Q: How does a binder grip a helical surface where oily and aromatic side chains lie among charged ones?

A: It has to cover the nonpolar patches while leaving the charges either solvated or paired. That is the problem posed by this target, a four helix bundle protein from Fulvivirga sedimenti. All structures and binding effects here come from computation, not measurement.

Q: The target sequence is: MIEDKSLVGIKAKEFAIAAVRVYKNELLTKKEFIMSKQFLRSSTSIGANISEATGSYSRKDFSNKISIAYKEARESLYWLDLLHETGYITQTDFKALQETLVQINKMLFAILRSTHFGKAENKSTTDY

The starting minibinder is: MSSAAKEVMKILAKGSLDAFMKFIRESGDPDARLEELGQDPKVLKAMLKFAAKKFEKFSHSDEEKSEFLKEAIRRLAKIQRRLNQ

Structure prediction before any mutation:
Amino acid sequence: MIEDKSLVGIKAKEFAIAAVRVYKNELLTKKEFIMSKQFLRSSTSIGANISEATGSYSRKDFSNKISIAYKEARESLYWLDLLHETGYITQTDFKALQETLVQINKMLFAILRSTHFGKAENKSTTDY
Amino acid sequence: MSSAAKEVMKILAKGSLDAFMKFIRESGDPDARLEELGQDPKVLKAMLKFAAKKFEKFSHSDEEKSEFLKEAIRRLAKIQRRLNQ
Repeated sequence: MIEDKSLVGIKAKEFAIAAVRVYKNELLTKKEFIMSKQFLRSSTSIGANISEATGSYSRKDFSNKISIAYKEARESLYWLDLLHETGYITQTDFKALQETLVQINKMLFAILRSTHFGKAENKSTTDY
Repeated sequence: MSSAAKEVMKILAKGSLDAFMKFIRESGDPDARLEELGQDPKVLKAMLKFAAKKFEKFSHSDEEKSEFLKEAIRRLAKIQRRLNQ
């Protein structure tokens, strides 16, 4: 898991760079500024929170920061889906960004499961 | 600007999502209300900015607000795309 943080951090940086390129090439040129601002904010926040997690001083602090990164990745997927559905992002760029984001989501969820969900199982409410 | 447009701009300025949801829903056809209000580009931009910001706040903490915001944003984004053609 700690070794996987470097992989997920690399993927998160790759995603942020790709999101900036799509913003410059597709969103700016189509004059979309409202959803794009939210997309960029959430997309760049994924890696920022992963990086903060590497400096955590407790397991709880680490899990909280990874949880925030996971939340930001899910929000990024929402904006990505919407930008594609409304015709701002091409199918090719949508697919590439979506695949990377799904990988990031799976990695973040696996980290959370190993550090967070297992400890809470005996204390959990039946949430479903 | 229409009376409905003036009222929604006042609601947006106060920042109350509950008031916005109520105003949009009370028409009986939220999509039609958003479509009508969204014909004014200034109102459209304000509503979309407001909804997008509130979605950031509520997307993982309130299922009803999240679902309302998803549907509103989707409608407003489609209107924006048509107006920007």

Suppose someone swaps in L48R. Is that an upgrade for binding?

A: No, a large predicted downgrade. Binder Leu48 rests against target Ile34, and with arginine no reliable complex emerges. A charge probably suits this oily contact poorly.

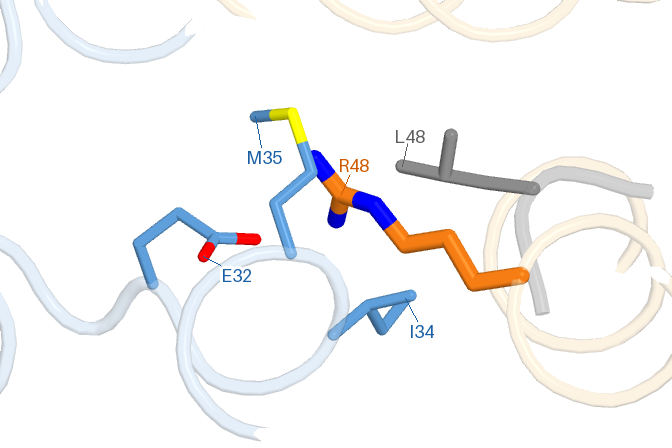
L48R overlaid on the earlier pose, with the old side chain gray, the new one orange, and target Glu32, Ile34 and Met35 blue. Dashes in these pictures mark polar contacts in a single prediction; some don't hold up in repeat predictions, and the text doesn't count them.

Q: If we make H60P, do we lose affinity?

A: No, we are predicted to gain it. In a binder loop, His60 touches target Lys71 and Arg74. Proline keeps only Lys71, but binder Glu56 gains a backbone hydrogen bond to that lysine, perhaps because the loop is stiffer. This becomes the running best.

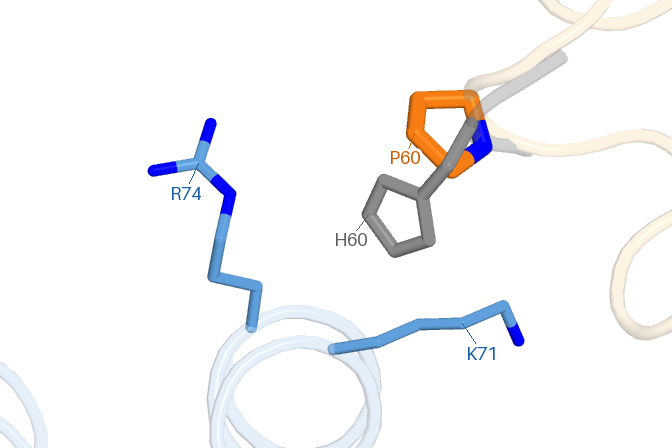
H60P beside target Lys71 and Arg74.

Q: I need a binder at least as good as the running best. Does E56K clear that bar?

A: No, it is predicted to fall far short. Binder Glu56 forms a salt bridge with target Arg41. Lysine finds target Gln38 and Glu75 but sits near Arg41, where repulsion may outweigh those gains. Binder Phe55 also loses target Trp79.

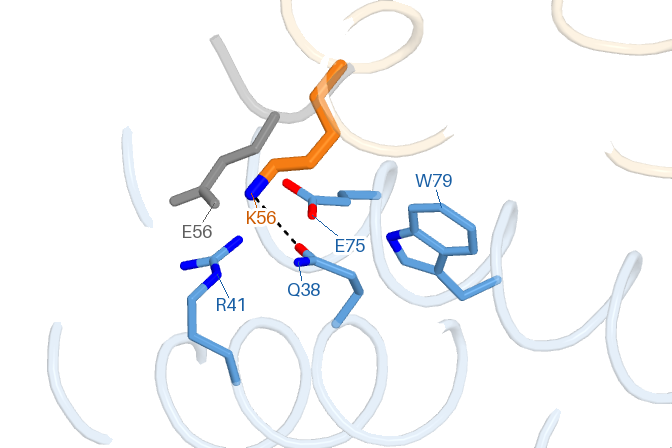
E56K among target Gln38, Arg41, Glu75 and Trp79.

Q: Might the F55L variant bind more poorly?

A: Yes, much poorer binding is expected. Binder Phe55 lies against target Tyr78 and Trp79, while leucine reaches only Tyr78, and binder Glu56 loses its backbone bond to target Lys71. A broad ring seems to fit this aromatic patch better.

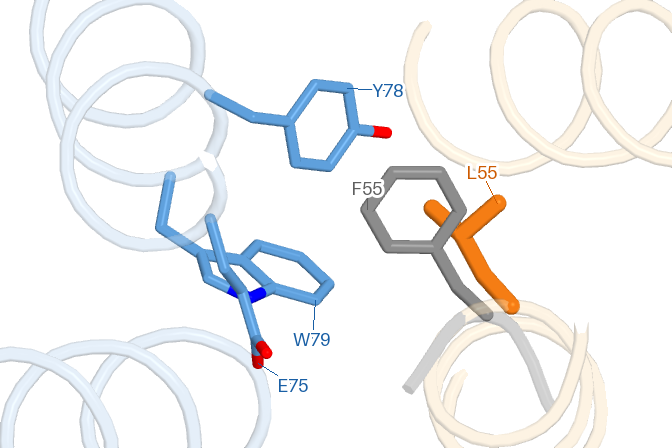
F55L near target Glu75, Tyr78 and Trp79.

Q: Will S59Q let the binder engage more strongly?

A: No, about as strongly, by prediction. Serine and glutamine at this binder loop position both just graze target Lys71.

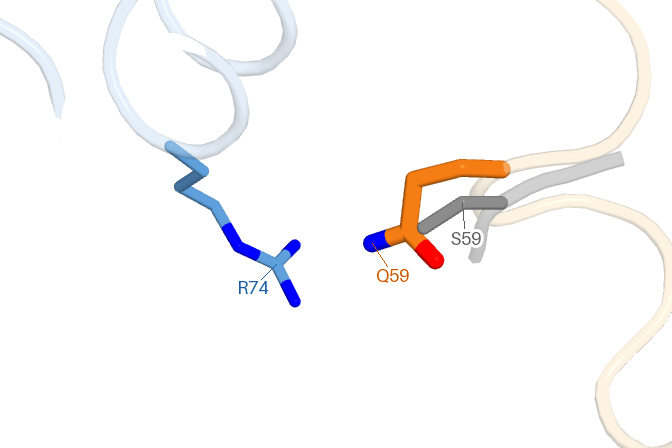
S59Q with target Arg74.

Q: Would swapping in S59G be an upgrade?

A: No, a predicted downgrade. Glycine gives up that light touch, and binder Glu56 loses its backbone bond to target Lys71. Added loop flexibility may be responsible.

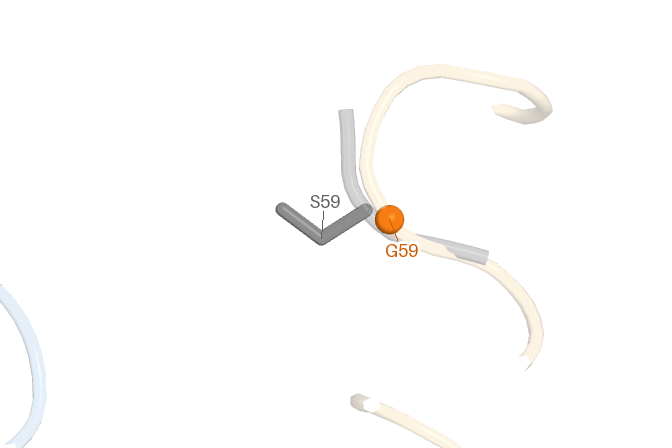
S59G, with no target residue near enough to draw.

Q: If we make K45F, does affinity drop?

A: Yes, predicted affinity falls sharply. Both side chains lean on target Ile34. Binder Glu56 loses its backbone bond to target Lys71, while binder Asn84 gains a hydrogen bond to target Tyr88. These contacts hardly explain so large a loss.

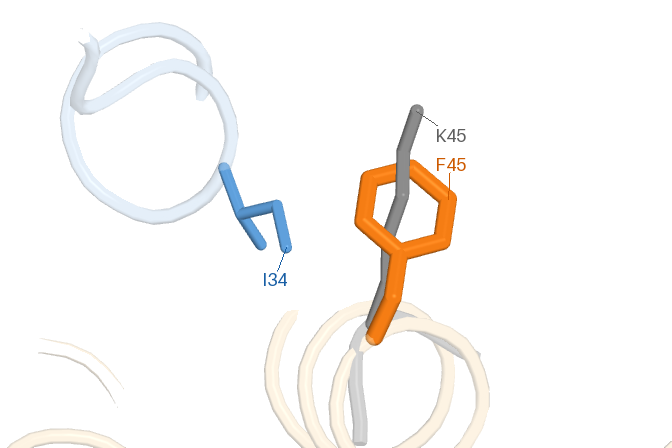
K45F beside target Ile34.

Q: Does a variant with K70M, R74K and A77S at least match the running best?

A: No, it is predicted to fall far short. In the running best, binder Lys70 meets target Tyr78, binder Arg74 pairs with target Glu85, and binder Ala77 nestles against target Met35 and Leu82. The variant has no dependable placement, and no single replacement can be blamed.

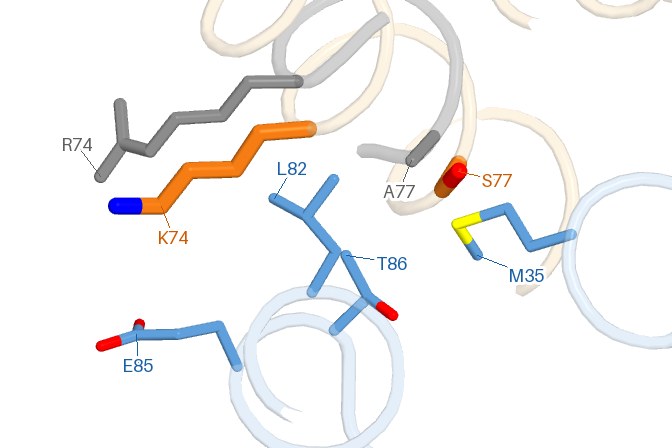
R74K and A77S with target Met35, Leu82, Glu85 and Thr86.

Q: Might P60L, A77L and R81K together bind more poorly?

A: Yes, far poorer binding is expected. Binder Pro60 touches target Lys71, and binder Arg81 hydrogen-bonds to the backbone of target Thr86 and Gly87, but the variant's contacts are uncertain. Leucine might crowd the space binder Ala77 fills, though its effect is not isolated.

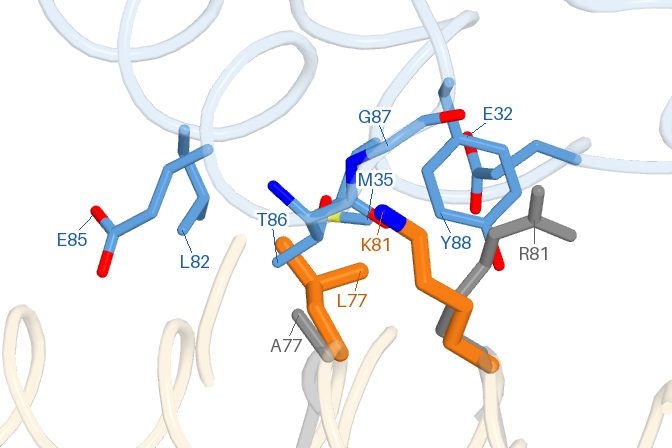
R81K and A77L overlaid on the earlier pose, near target Met35, Leu82, Thr86 and Tyr88.

Q: Will E56V make the binder engage more strongly?

A: No, less strongly, as modelled. Valine touches target Glu75 but gives up the salt bridge to target Arg41 and the backbone bond to target Lys71, apparently without enough in return. Its branched side chain may also suit the helix poorly.

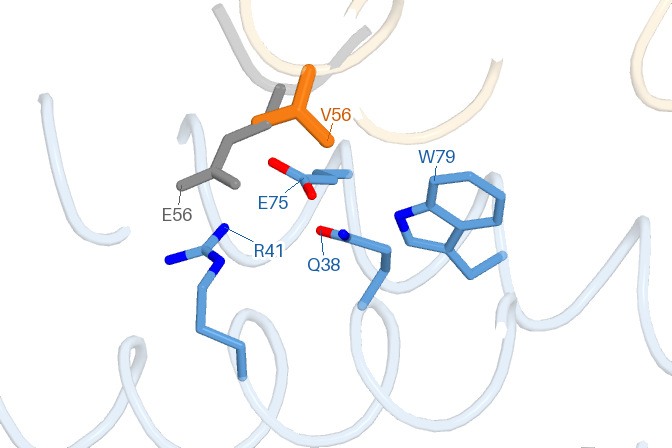
E56V among target Gln38, Arg41, Glu75 and Trp79.

Q: Suppose someone swaps in A77K, K78S and R81Y. Is that an upgrade?

A: No, a large computed downgrade, with no convincing bound arrangement. Binder Lys78 only brushes target Glu85 and Thr86, so a long, charged replacement for binder Ala77, facing target Met35 and Leu82, is a likelier suspect. Still, the three effects cannot be separated.

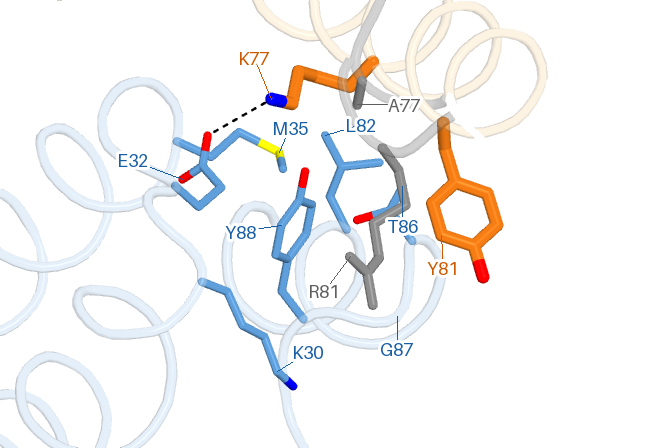
A77K and R81Y near target Met35, Leu82, Thr86 and Tyr88.

Q: Do we lose affinity with A52D?

A: Yes, predicted affinity falls steeply. Binder Ala52 sits against target Trp79, and the variant cannot be placed with confidence. Burying a carboxylate against that ring is probably costly.

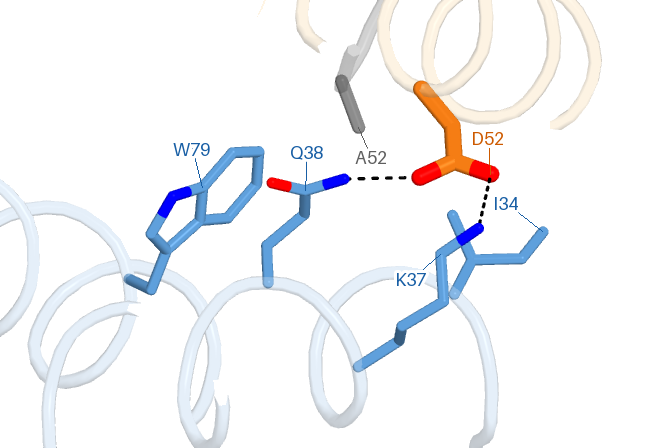
A52D with target Ile34, Lys37, Gln38 and Trp79.

Q: Does R81K alone clear the bar set by the running best?

A: Yes, and it is predicted to surpass it. Lysine stays against target Tyr88 but drops arginine's bonds to the target backbone, and binder Gln80 loses its hydrogen bond to that tyrosine. The contacts do not explain the gain. R81K joins H60P in the running best.

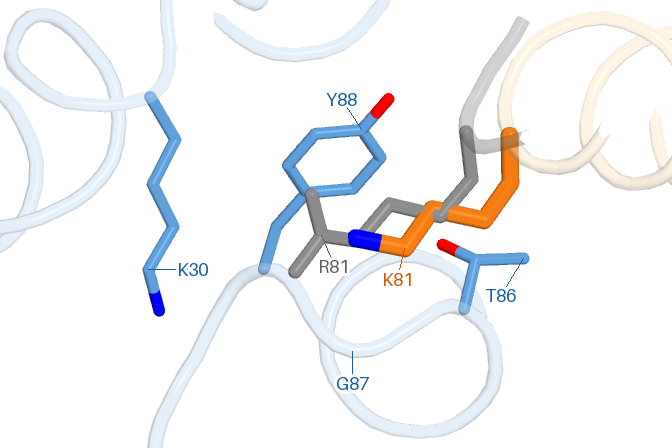
R81K beside target Lys30, Thr86, Gly87 and Tyr88.

Q: Might a variant with E56A, I73G and Q80L bind more poorly?

A: No, it is expected to bind better, and it becomes the running best. Binder Ala56 gives up target Arg41 but touches target Lys71 and Glu75 and makes a backbone bond to target Arg74. Binder Gly73 loses isoleucine's packing against target Tyr78 and Trp79. Binder Leu80 trades a hydrogen bond to target Glu32 for nonpolar contact with target Ile34 and Met35.

The whole binder shifts, bringing its Leu48 onto target Trp79 and its Ala51 onto target Tyr78. Smaller side chains may permit this reseating, but the credit belongs to the set.

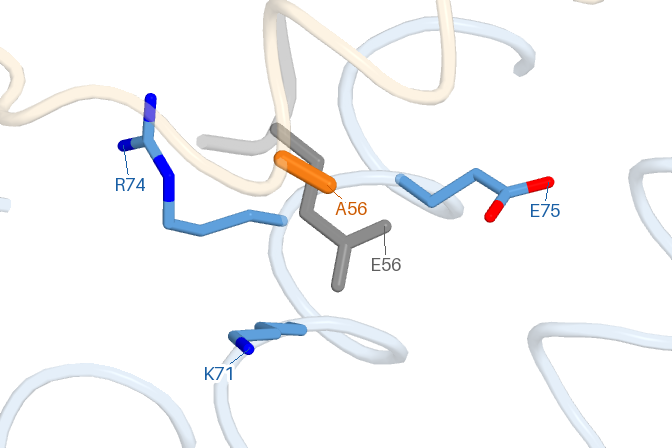
E56A with the old binder overlaid on the new pose, near target Lys71, Arg74 and Glu75.

Q: In this new pose, will F55L let the binder engage more strongly?

A: No, far less strongly, by prediction. Binder Phe55 now lies against target Arg74 and Tyr78. Leucine keeps the tyrosine contact and a backbone bond to the arginine, but stops packing against the latter. Binder Ala51 and Leu69 also lose their contacts with target Tyr78.

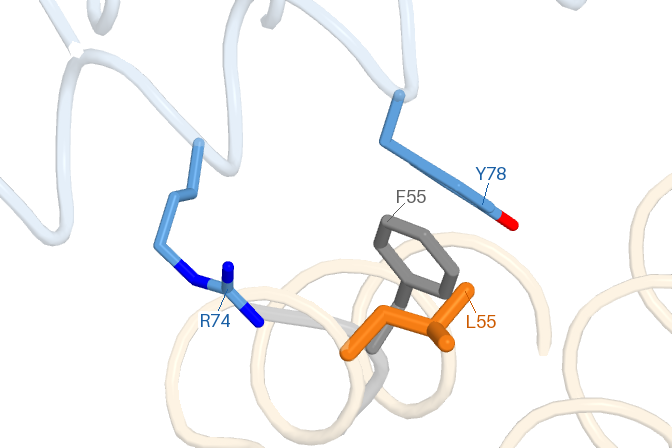
F55L beside target Arg74 and Tyr78.

Q: Would F55Y be an upgrade?

A: No, the prediction is more of a wash. Tyrosine preserves phenylalanine's contacts with target Arg74 and Tyr78, suggesting that the ring is what matters. Binder Phe55 stays.

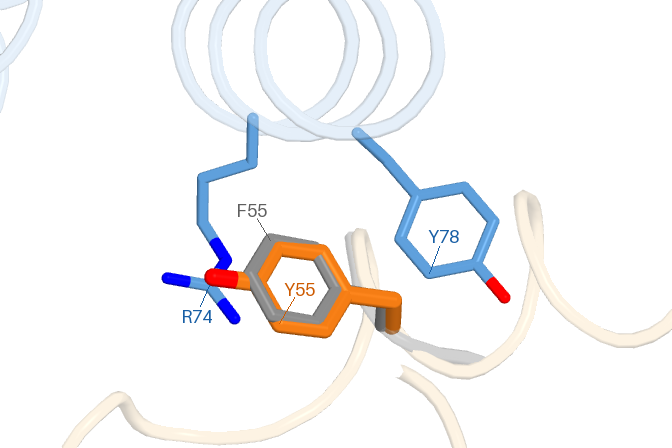
F55Y beside target Arg74 and Tyr78.

Q: If we make R74Y in the binder, do we lose affinity?

A: No, predicted affinity is kept. Arginine rests on target Glu85; tyrosine also reaches target Leu82 and hydrogen-bonds to target Asp81. The added contacts bring no clear benefit, so arginine stays.

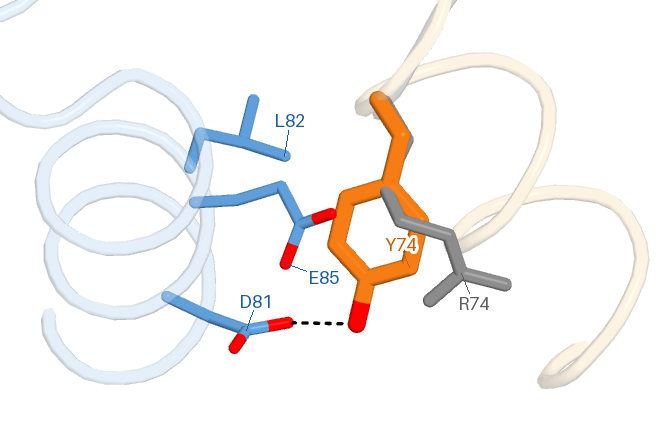
R74Y with target Asp81, Leu82 and Glu85.

Q: Is the L69V variant at least as good as the running best?

A: No, it is predicted to fall far short. Binder Leu69 makes a backbone hydrogen bond to target Tyr78, and with valine no trustworthy pose appears. Branching close to the backbone might disturb the helix or its packing.

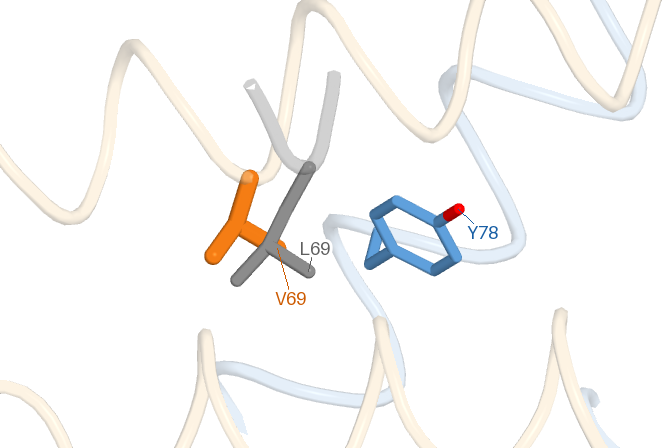
L69V near target Tyr78.

Q: Which design is best overall?

A: The one carrying E56A, H60P, I73G, Q80L and R81K. It has a confidently modelled interface and is predicted to bind far better than the start.

Its sequence is: MSSAAKEVMKILAKGSLDAFMKFIRESGDPDARLEELGQDPKVLKAMLKFAAKKFAKFSPSDEEKSEFLKEAGRRLAKILKRLNQ

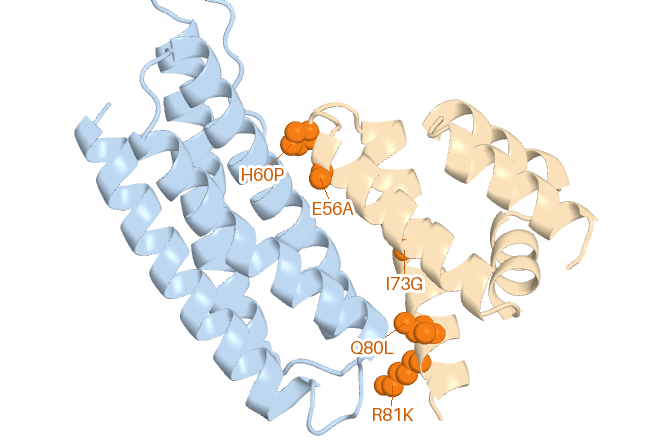
The final complex, with the target pale blue, the binder pale orange and side chains that differ from the start as orange spheres.

Q: What does this target want from a binder?

A: The predictions favor two helices presenting a largely nonpolar face. Binder Leu48, Ala51 and Ala52 cover target Tyr78 and Trp79, with phenylalanine or tyrosine at binder position 55 against target Arg74 and Tyr78. Binder Ala77 and Leu80 cover the patch of target Ile34, Met35 and Leu82.

Elsewhere in the binder, they favor Pro60 in the loop, Lys81 by target Tyr88, and keeping Lys45 and Leu69. Binder Ala56, Gly73 and Leu80 are supported only as a set. They disfavor arginine at binder position 48, aspartate at 52, leucine at 55, lysine or valine at 56, and glycine at 59. Larger or more polar residues at 77 also fare poorly, though they appear only alongside other replacements.